Biochemist: The target is an ATP-binding protein from Micrococcales: MEIRIGIKHSPRELAFDTDSSAAEVRGVVEEAVSNGAALITLSDVKGHQYLVHTDAILYVELGGEGGRKVGFIS

The starting antibody Fv, numbered sequentially along each chain, is: VH: EVQLVQSGAEVKKPGESLKISCQAFGYSDDELLIEWIRQMPGQGLEWIGLIIEVNSRINYNENFKGQATLSADKSSSTAYLQWSSLKASDTAMYFCARPDLNGPLRSVAPYWGQGTMVTVSS VL: DVVMTQTPLSLPVTPGEPASISCTSGQSLLTSYGVNLLHWYLQKPGQSPKLLIYKASNRFSGVPDRFSGSGSGTDFTLKISRVEAEDVGVYFCSQTYELPRTFGQGTKLEIK

The predicted pose of the binder on its target:
């Protein structure tokens, strides 16, 4: 599944493929935002880790072009 | 405080184009993210799409692709909705809205612009 | 697209009496962390919609405590404990679980 993340002050999205389900990724990101965690860690299919500052996130898009778009994070 | 101000009402003929504006005040100019919603007279609400200026991301409701065009100008903190080849059935109040980008309201739009009435008649 | 269905569509109420509005979604709006991405707006005559309740049950700032929201998953309710004249307008439920954002048809609340 492709993940796209809009980042404050960045003209580029962060994009990568993950083995995680849309529900798993949504849960990780939304829980971190709700709990005020400083960082979110996500992994791609190759094992690369992406550390994203929680308050820098504008949106997370799950499923990419070929899948269903899920809403923006609260 | 935080406010969205829309351009004034317009009267159009079928086949004409439309460009209406939504200017944000009291928001950070770094993050211009605007959603558009319309309401036909006596009807419910239809989401048109959203634009995120910083990375030029646009999401359209599939029902309005090919008709609606969203754009934004960071320097004036203004988003635009353009509509090509208007029909009488496009007569509606057009609203802009902005999600709160912080706190528990992220993804929810607590305040909307005042609306722009667009009347399309022959 | 997530279909949102409201009942009733017309709600005449005597001042001082309670009112209840139902909203049903075509799919669950409950996230894996236990939050429902369902919101309620009021559009007073001649005005733009204004947020009343966010995330099923949280009152927005300045909203009187006679307004309450409840429900989870696919079934949600907005309640007004004692209707006042200023509550007249059209009530919409809205989902932000996925794009496109969708709204219920609206419930027009009127004073009898």
């Amino acid at each position: 599944m492709e993940i796209r993340i809009g980042i404050k002050h960045s003209p580029r999205e962060l994009a990568f493929d993950t083995d995680s389900s849309a529900a798993e990724v949504r849960g990780v990101v939304e829980e971190a935002v709700s709990n005020g965690a400083a960082l979110i860690t996500l992994s791609d299919v190759k094992g690369h880790q992406y550390l994203v500052h929680t308050d820098a996130i504008l949106y997370v898009e799950l499923g990419g072009e070929g899948g269903r778009k899920v809403g923006f994070i609260s | 405080e935080v406010q969205l101000v829309q351009s004034g009402a317009e009267v159009k003929k079928p086949g004409e184009s439309l460009k209406i504006s939504c200017q944000a005040f009291g928001y950070s100019d770094d993050e211009l993210l605007i959603e558009w919603i319309r309401q036909m007279p006596g009807q419910g609400l239809e989401w048109i799409g959203l634009i995120i200026e910083v990375n030029s991301r646009i999401n359209y409701n599939e029902n309005f692709k090919g008709q609606a065009t969203l754009s934004a100008d960071k320097s004036s903190s203004t988003a635009y909705l353009q509509w090509s080849s208007l029909k009488a059935s496009d007569t509606a109040m057009y609203f802009c809205a902005r999600p709160d980008l912080n706190g528990p309201l992220r993804s929810v739009a607590p305040y909307w612009g005042q609306g722009t009435m667009v009347t399309v008649s022959s | 697209d997530v279909v949102m269905t409201q009942t009733p569509l017309s709600l005449p109420v005597t001042p001082g009496e309670p009112a209840s509005i139902s909203c049903t979604s075509g799919q669950s709006l409950l996230t894996s962390y236990g939050v429902n991405l369902l919101h309620w707006y009021l559009q007073k005559p001649g005005q733009s919609p204004k947020l009343l309740i966010y995330k099923a049950s949280n009152r927005f700032s300045g909203v009187p405590d006679r307004f309450s929201g409840s429900g989870s998953g696919t079934d949600f309710t907005l309640k007004i404990s004692r209707v006042e004249a200023e509550d007249v307008g059209v009530y919409f439920c809205s989902q932000t679980y996925e794009l496109p954002r969708t709204f219920g048809q609206g419930t027009k609340l009127e004073i009898k």

Structural biologist: All structures and binding outcomes here are computed by a prediction model, not measured.

Biochemist: What happens with heavy Glu31 to Trp and light Lys55 to Ser?

Structural biologist: The pair is predicted to be harmless, but the starting design stays. In CDR-H1, Glu31 hydrogen-bonds to target His9 and lies against target Lys8 and Leu58, whereas Trp only grazes His9. Light position 55 has no steady contact either way. The lost contacts don't explain the unchanged outcome.

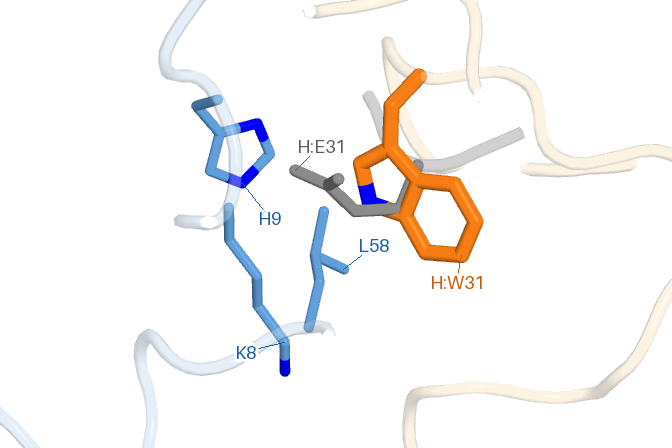
Heavy Glu31 to Trp near target Lys8, His9 and Leu58, with the old side chain gray, the new orange and target residues blue. The close-ups each come from a single predicted structure, whose polar contacts are dashed; only those that persist from model to model count as bonds in the text.

Biochemist: And heavy Ile52 to Val with heavy Ser107 to Arg?

Structural biologist: Predicted affinity decreases, and the mutant cannot be placed reliably. Ile52, in CDR-H2, rests against target Tyr59, while Ser107, in CDR-H3, brushes target Ile73 and Ser74. Val may fall short, or Arg may crowd its neighbours.

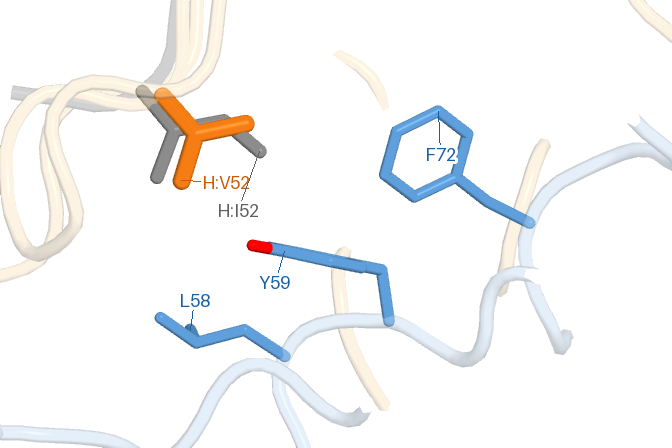
Heavy Ile52 to Val, overlaid on the earlier pose, near target Leu58, Tyr59 and Phe72.

Biochemist: What about heavy Pro104 to Asp alone?

Structural biologist: It is predicted to be helpful, and this mutant becomes the working design. Neither residue steadily touches the target, but nearby heavy Arg106 gains contact with target Ile73. Removing proline may let CDR-H3 settle differently.

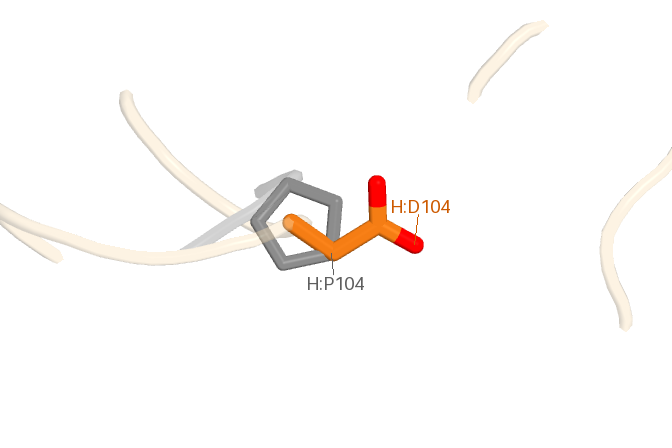
Heavy Pro104 to Asp, with no target residue close enough to draw.

Biochemist: Next, light Ser32 to Arg and light Leu37 to Ile?

Structural biologist: Predicted affinity decreases sharply, with no dependable binding arrangement. Both originals, in CDR-L1, skim a target helix, Ser32 at Gly27 and Glu30, and Leu37 at Arg26. The new Arg might be repelled by target Arg26, but neither substitution is isolated.

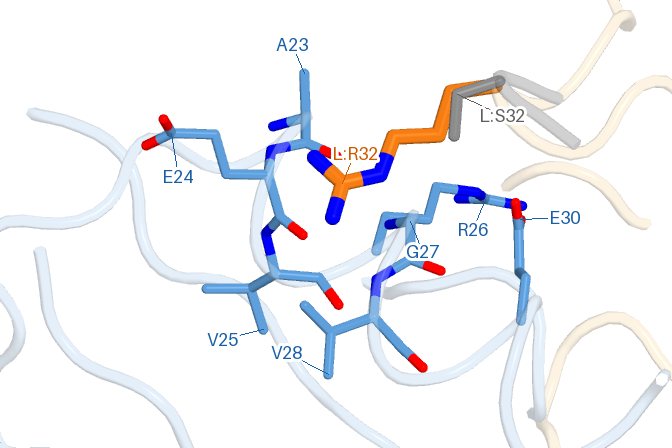
Light Ser32 to Arg, overlaid on the earlier pose, near target Arg26, Gly27 and Glu30.

Biochemist: How about heavy Asn55 to Tyr, Asn59 to His and Arg106 to Gly, plus light Ser32 to Phe?

Structural biologist: These are expected to reduce affinity greatly, and the pose becomes uncertain. Heavy Asn55, in CDR-H2, hydrogen-bonds to target Tyr59 and touches target Pro11. Heavy Arg106 bonds to the backbone of target Ile57, which a Gly has no side chain to reach. The other two make only glancing contacts. Losing those bonds is a plausible cause.

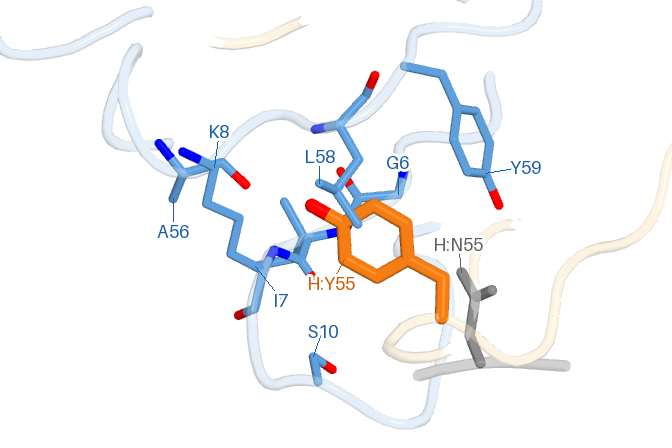
Heavy Asn55 to Tyr, overlaid on the earlier pose, near target Ser10, Leu58 and Tyr59.

Biochemist: And light Leu37 to Tyr by itself?

Structural biologist: It is predicted to be harmful. Tyr hydrogen-bonds to target Arg26, which Leu only brushes, but the pose shifts. Heavy Asn102 loses its bond to target Lys8, and heavy Arg106 lets go of target Ile57 and Ile73. One new bond apparently costs CDR-H3 its grip.

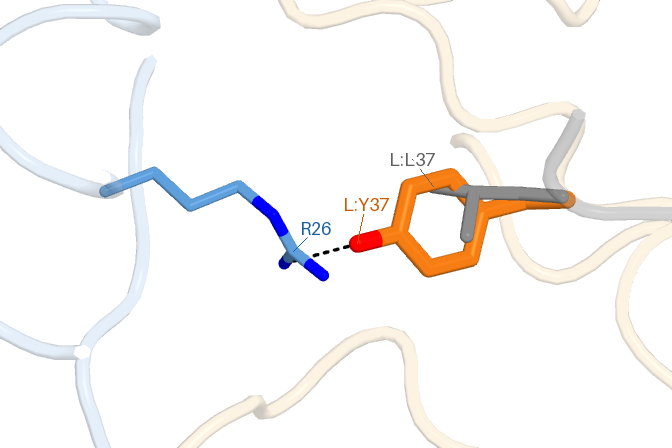
Light Leu37 to Tyr near target Arg26, with the old binder overlaid on the new pose.

Biochemist: What of light Tyr33 to Phe with light Leu37 to Met?

Structural biologist: Predicted affinity holds about level, so the working design stays. In CDR-L1, Phe keeps Tyr's contacts with target Glu31 and Ser34 and adds Glu30, suggesting the hydroxyl is dispensable. Met makes no lasting contact, and heavy Arg106 loses target Ile73.

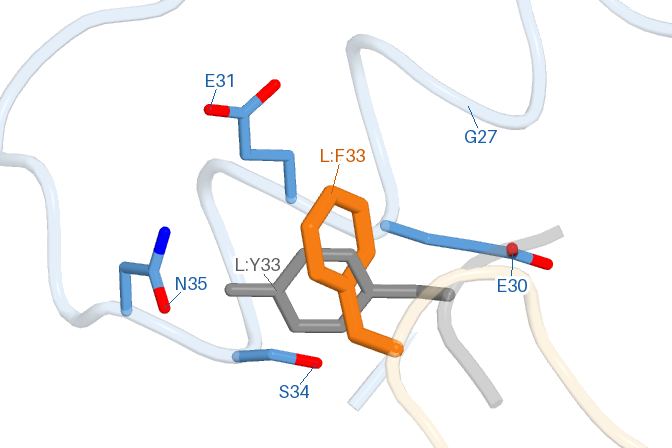
Light Tyr33 to Phe near target Glu30, Glu31 and Ser34.

Biochemist: Then heavy Arg57 to Thr and light Arg101 to Thr?

Structural biologist: Predicted affinity decreases. Heavy Arg57, in CDR-H2, forms salt bridges with target Glu13 and Glu61, while Thr offers only a hydrogen bond to target Tyr59. Light position 101, in CDR-L3, has no steady contact either way, so the lost charge pairing is the likelier cause.

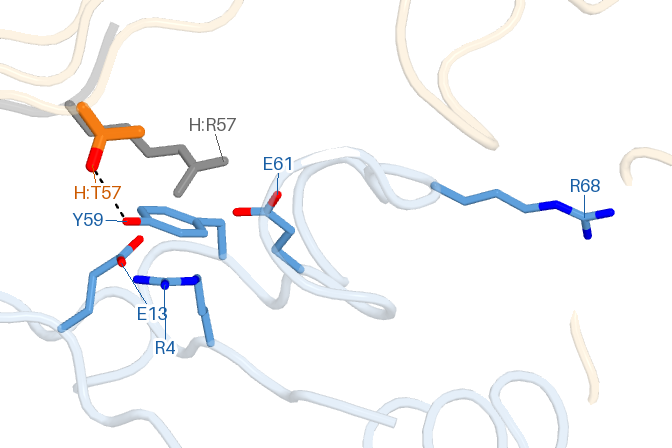
Heavy Arg57 to Thr near target Glu13, Tyr59 and Glu61.

Biochemist: What about heavy Arg57 to Lys and Arg106 to Trp, with light Leu30 to Val and Leu37 to Lys?

Structural biologist: Together they are expected to enhance affinity, and all carry forward. Heavy Lys57 preserves the salt bridges. Heavy Trp106 keeps the backbone bond to target Ile57 and nestles among target Val29, Val33, Ile57 and Ile73, a hydrophobic patch that should suit its ring. Light Lys37 gains a salt bridge to target Glu30, while light position 30 stays out of contact. The credit cannot be divided.

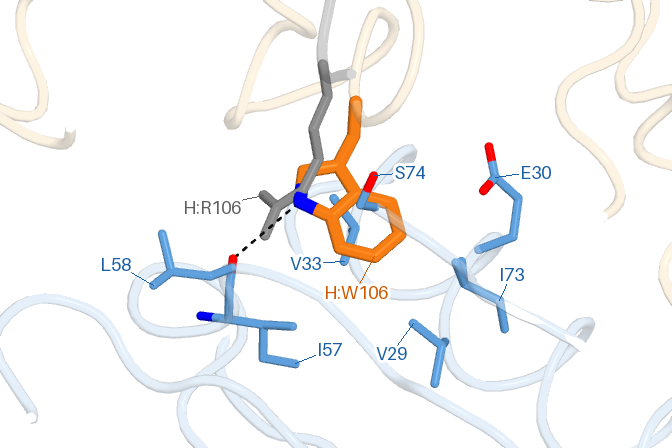
Heavy Arg106 to Trp near target Val29, Val33, Ile57 and Ile73.

Biochemist: And heavy Val54 to Gly with heavy Trp106 to Arg?

Structural biologist: A large drop in affinity is predicted, with no trustworthy pose. Gly removes the CDR-H2 side chain lying against target His9 and Ser10, and Arg gives up the ring in the hydrophobic patch. Earlier designs accommodate Arg106, so Gly54 may contribute.

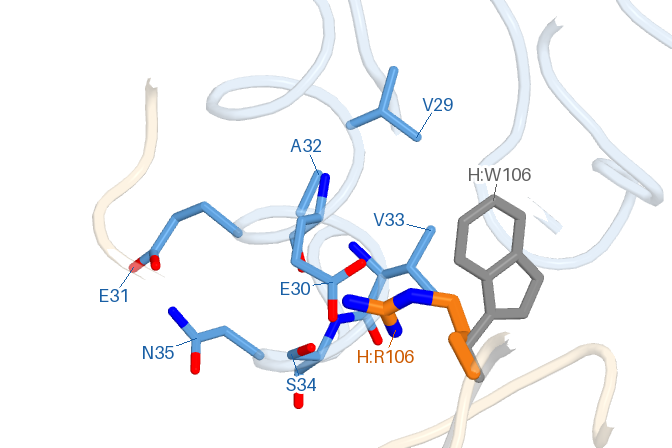
Heavy Trp106 to Arg, overlaid on the earlier pose, near target Val29, Glu30 and Val33.

Biochemist: How do heavy Glu31 to Ser and heavy Trp106 to Thr fare?

Structural biologist: They are predicted to be very harmful, leaving the placement unresolved. Ser may not reach target His9 as Glu does, and Thr is probably too small to span the patch that Trp covers.

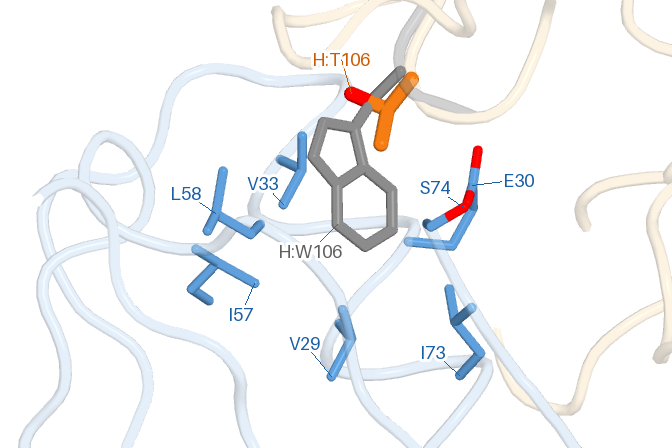
Heavy Trp106 to Thr, overlaid on the earlier pose, near target Val33, Ile57 and Ile73.

Biochemist: Next, heavy Pro99 to Ile and light Tyr33 to His?

Structural biologist: Predicted affinity increases, giving a new working design. His keeps Tyr's contacts with target Gly27 and Glu31 and adds a hydrogen bond to that glutamate. Heavy position 99 has no steady contact but may reshape CDR-H3. Heavy Leu33 gains target Leu58, while heavy Asn102 loses its bond to target Lys8. Either substitution could be responsible.

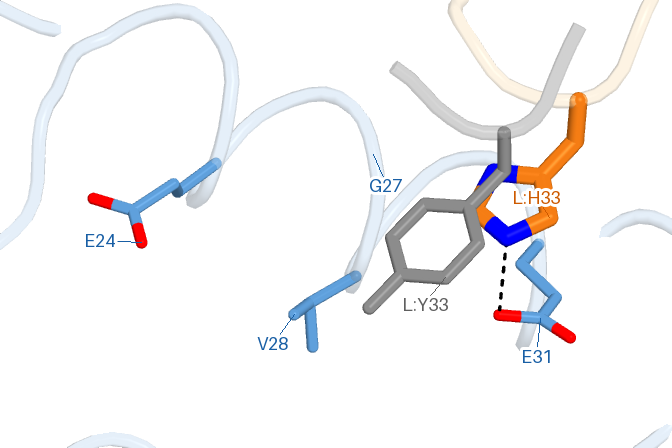
Light Tyr33 to His near target Gly27, Val28 and Glu31.

Biochemist: What about heavy Glu31 to Tyr, Val54 to Gly and Lys57 to Tyr, plus light His33 to Tyr?

Structural biologist: Predicted affinity decreases steeply, and no convincing pose emerges. The substitutions remove the side chains that meet target His9 and Ser10, pair with target Glu13 and Glu61, and bond to target Glu31. The losses probably add up.

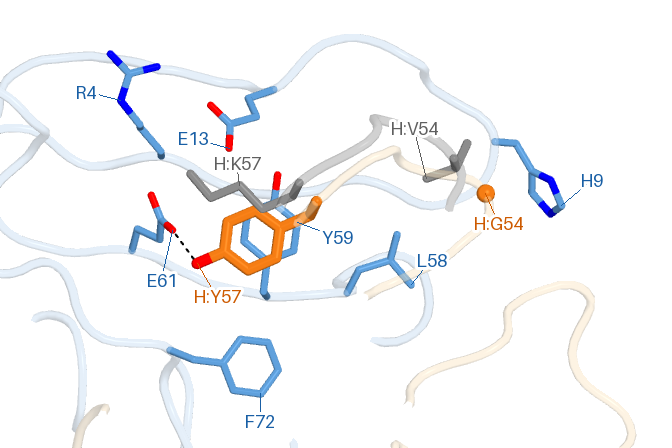
Heavy Lys57 to Tyr and Val54 to Gly near target His9, Glu13, Tyr59 and Glu61.

Biochemist: And heavy Leu101 to Val with light Ser32 to Leu?

Structural biologist: The pair is predicted to be helpful and joins the working design. In CDR-H3, Val retains Leu's contacts with target Lys8 and Leu58. Light Leu32 settles against target Ala23 and Glu24, whereas Ser only grazes Gly27. Heavy Asn102 regains target Lys8, and heavy Trp106 adds target Ile57 and Leu58, suggesting a snugger overall fit.

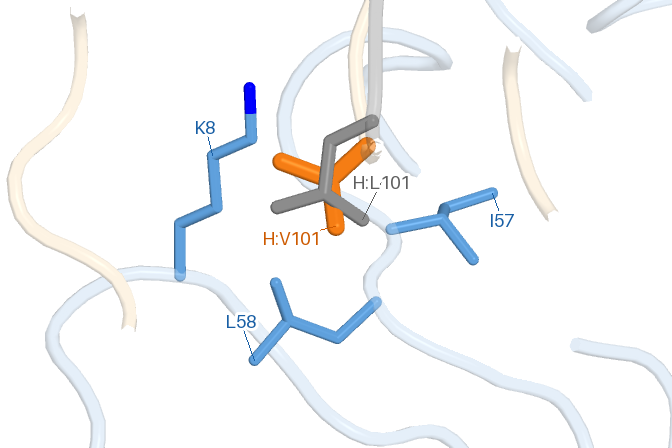
Heavy Leu101 to Val near target Lys8, Ile57 and Leu58.

Biochemist: What about heavy Glu31 to Leu and heavy Val101 to Ile?

Structural biologist: They are expected to reduce affinity substantially. Leu31 still touches target Lys8 and His9 but loses the hydrogen bonds and target Leu58. Ile101 keeps Val's contacts, though heavy Trp106 also loses target Leu58. The missing bonds may matter, but Trp31 is tolerated in the starting design, so they are an incomplete explanation.

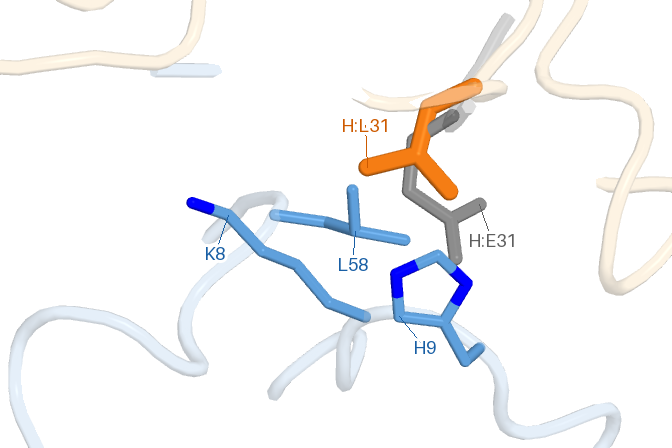
Heavy Glu31 to Leu near target Lys8, His9 and Leu58.

Biochemist: Which design is best overall?

Structural biologist: The working design, with a confident modelled interface and far higher predicted affinity than the start. It carries heavy Lys57, Ile99, Val101, Asp104 and Trp106, and light Val30, Leu32, His33 and Lys37: VH: EVQLVQSGAEVKKPGESLKISCQAFGYSDDELLIEWIRQMPGQGLEWIGLIIEVNSKINYNENFKGQATLSADKSSSTAYLQWSSLKASDTAMYFCARIDVNGDLWSVAPYWGQGTMVTVSS VL: DVVMTQTPLSLPVTPGEPASISCTSGQSLVTLHGVNKLHWYLQKPGQSPKLLIYKASNRFSGVPDRFSGSGSGTDFTLKISRVEAEDVGVYFCSQTYELPRTFGQGTKLEIK

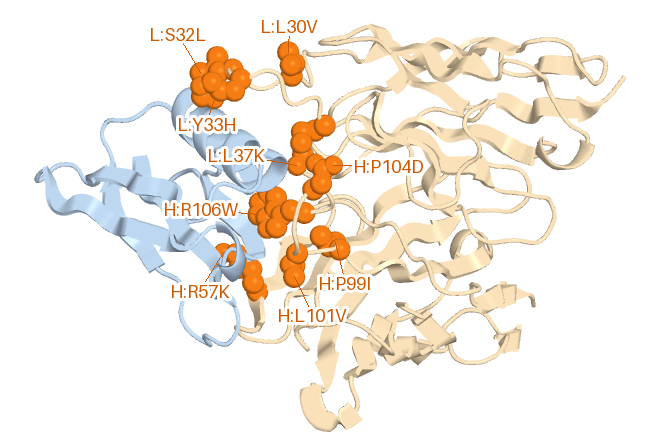
The final complex, with target pale blue, binder pale orange and side chains differing from the start as orange spheres.

Biochemist: So what does this target want?

Structural biologist: The predictions favor Trp at heavy 106 for the hydrophobic patch, and positive charges at heavy 57, facing target Glu13 and Glu61, and light 37, facing target Glu30. Along the helix, they favor a nonpolar light Leu32 and a hydrogen-bonding light His33. Around target Lys8, His9, Leu58 and Tyr59, they favor keeping heavy Glu31, Asn55 and Asn102 for hydrogen bonds, and heavy Ile52, Val54 and Val101 for nonpolar contact.

They disfavor Tyr at light 37, and mutants that shrink heavy 54 or 106 or remove the charge at heavy 57. Most of these preferences come from combined substitutions, so individual contributions remain inferred.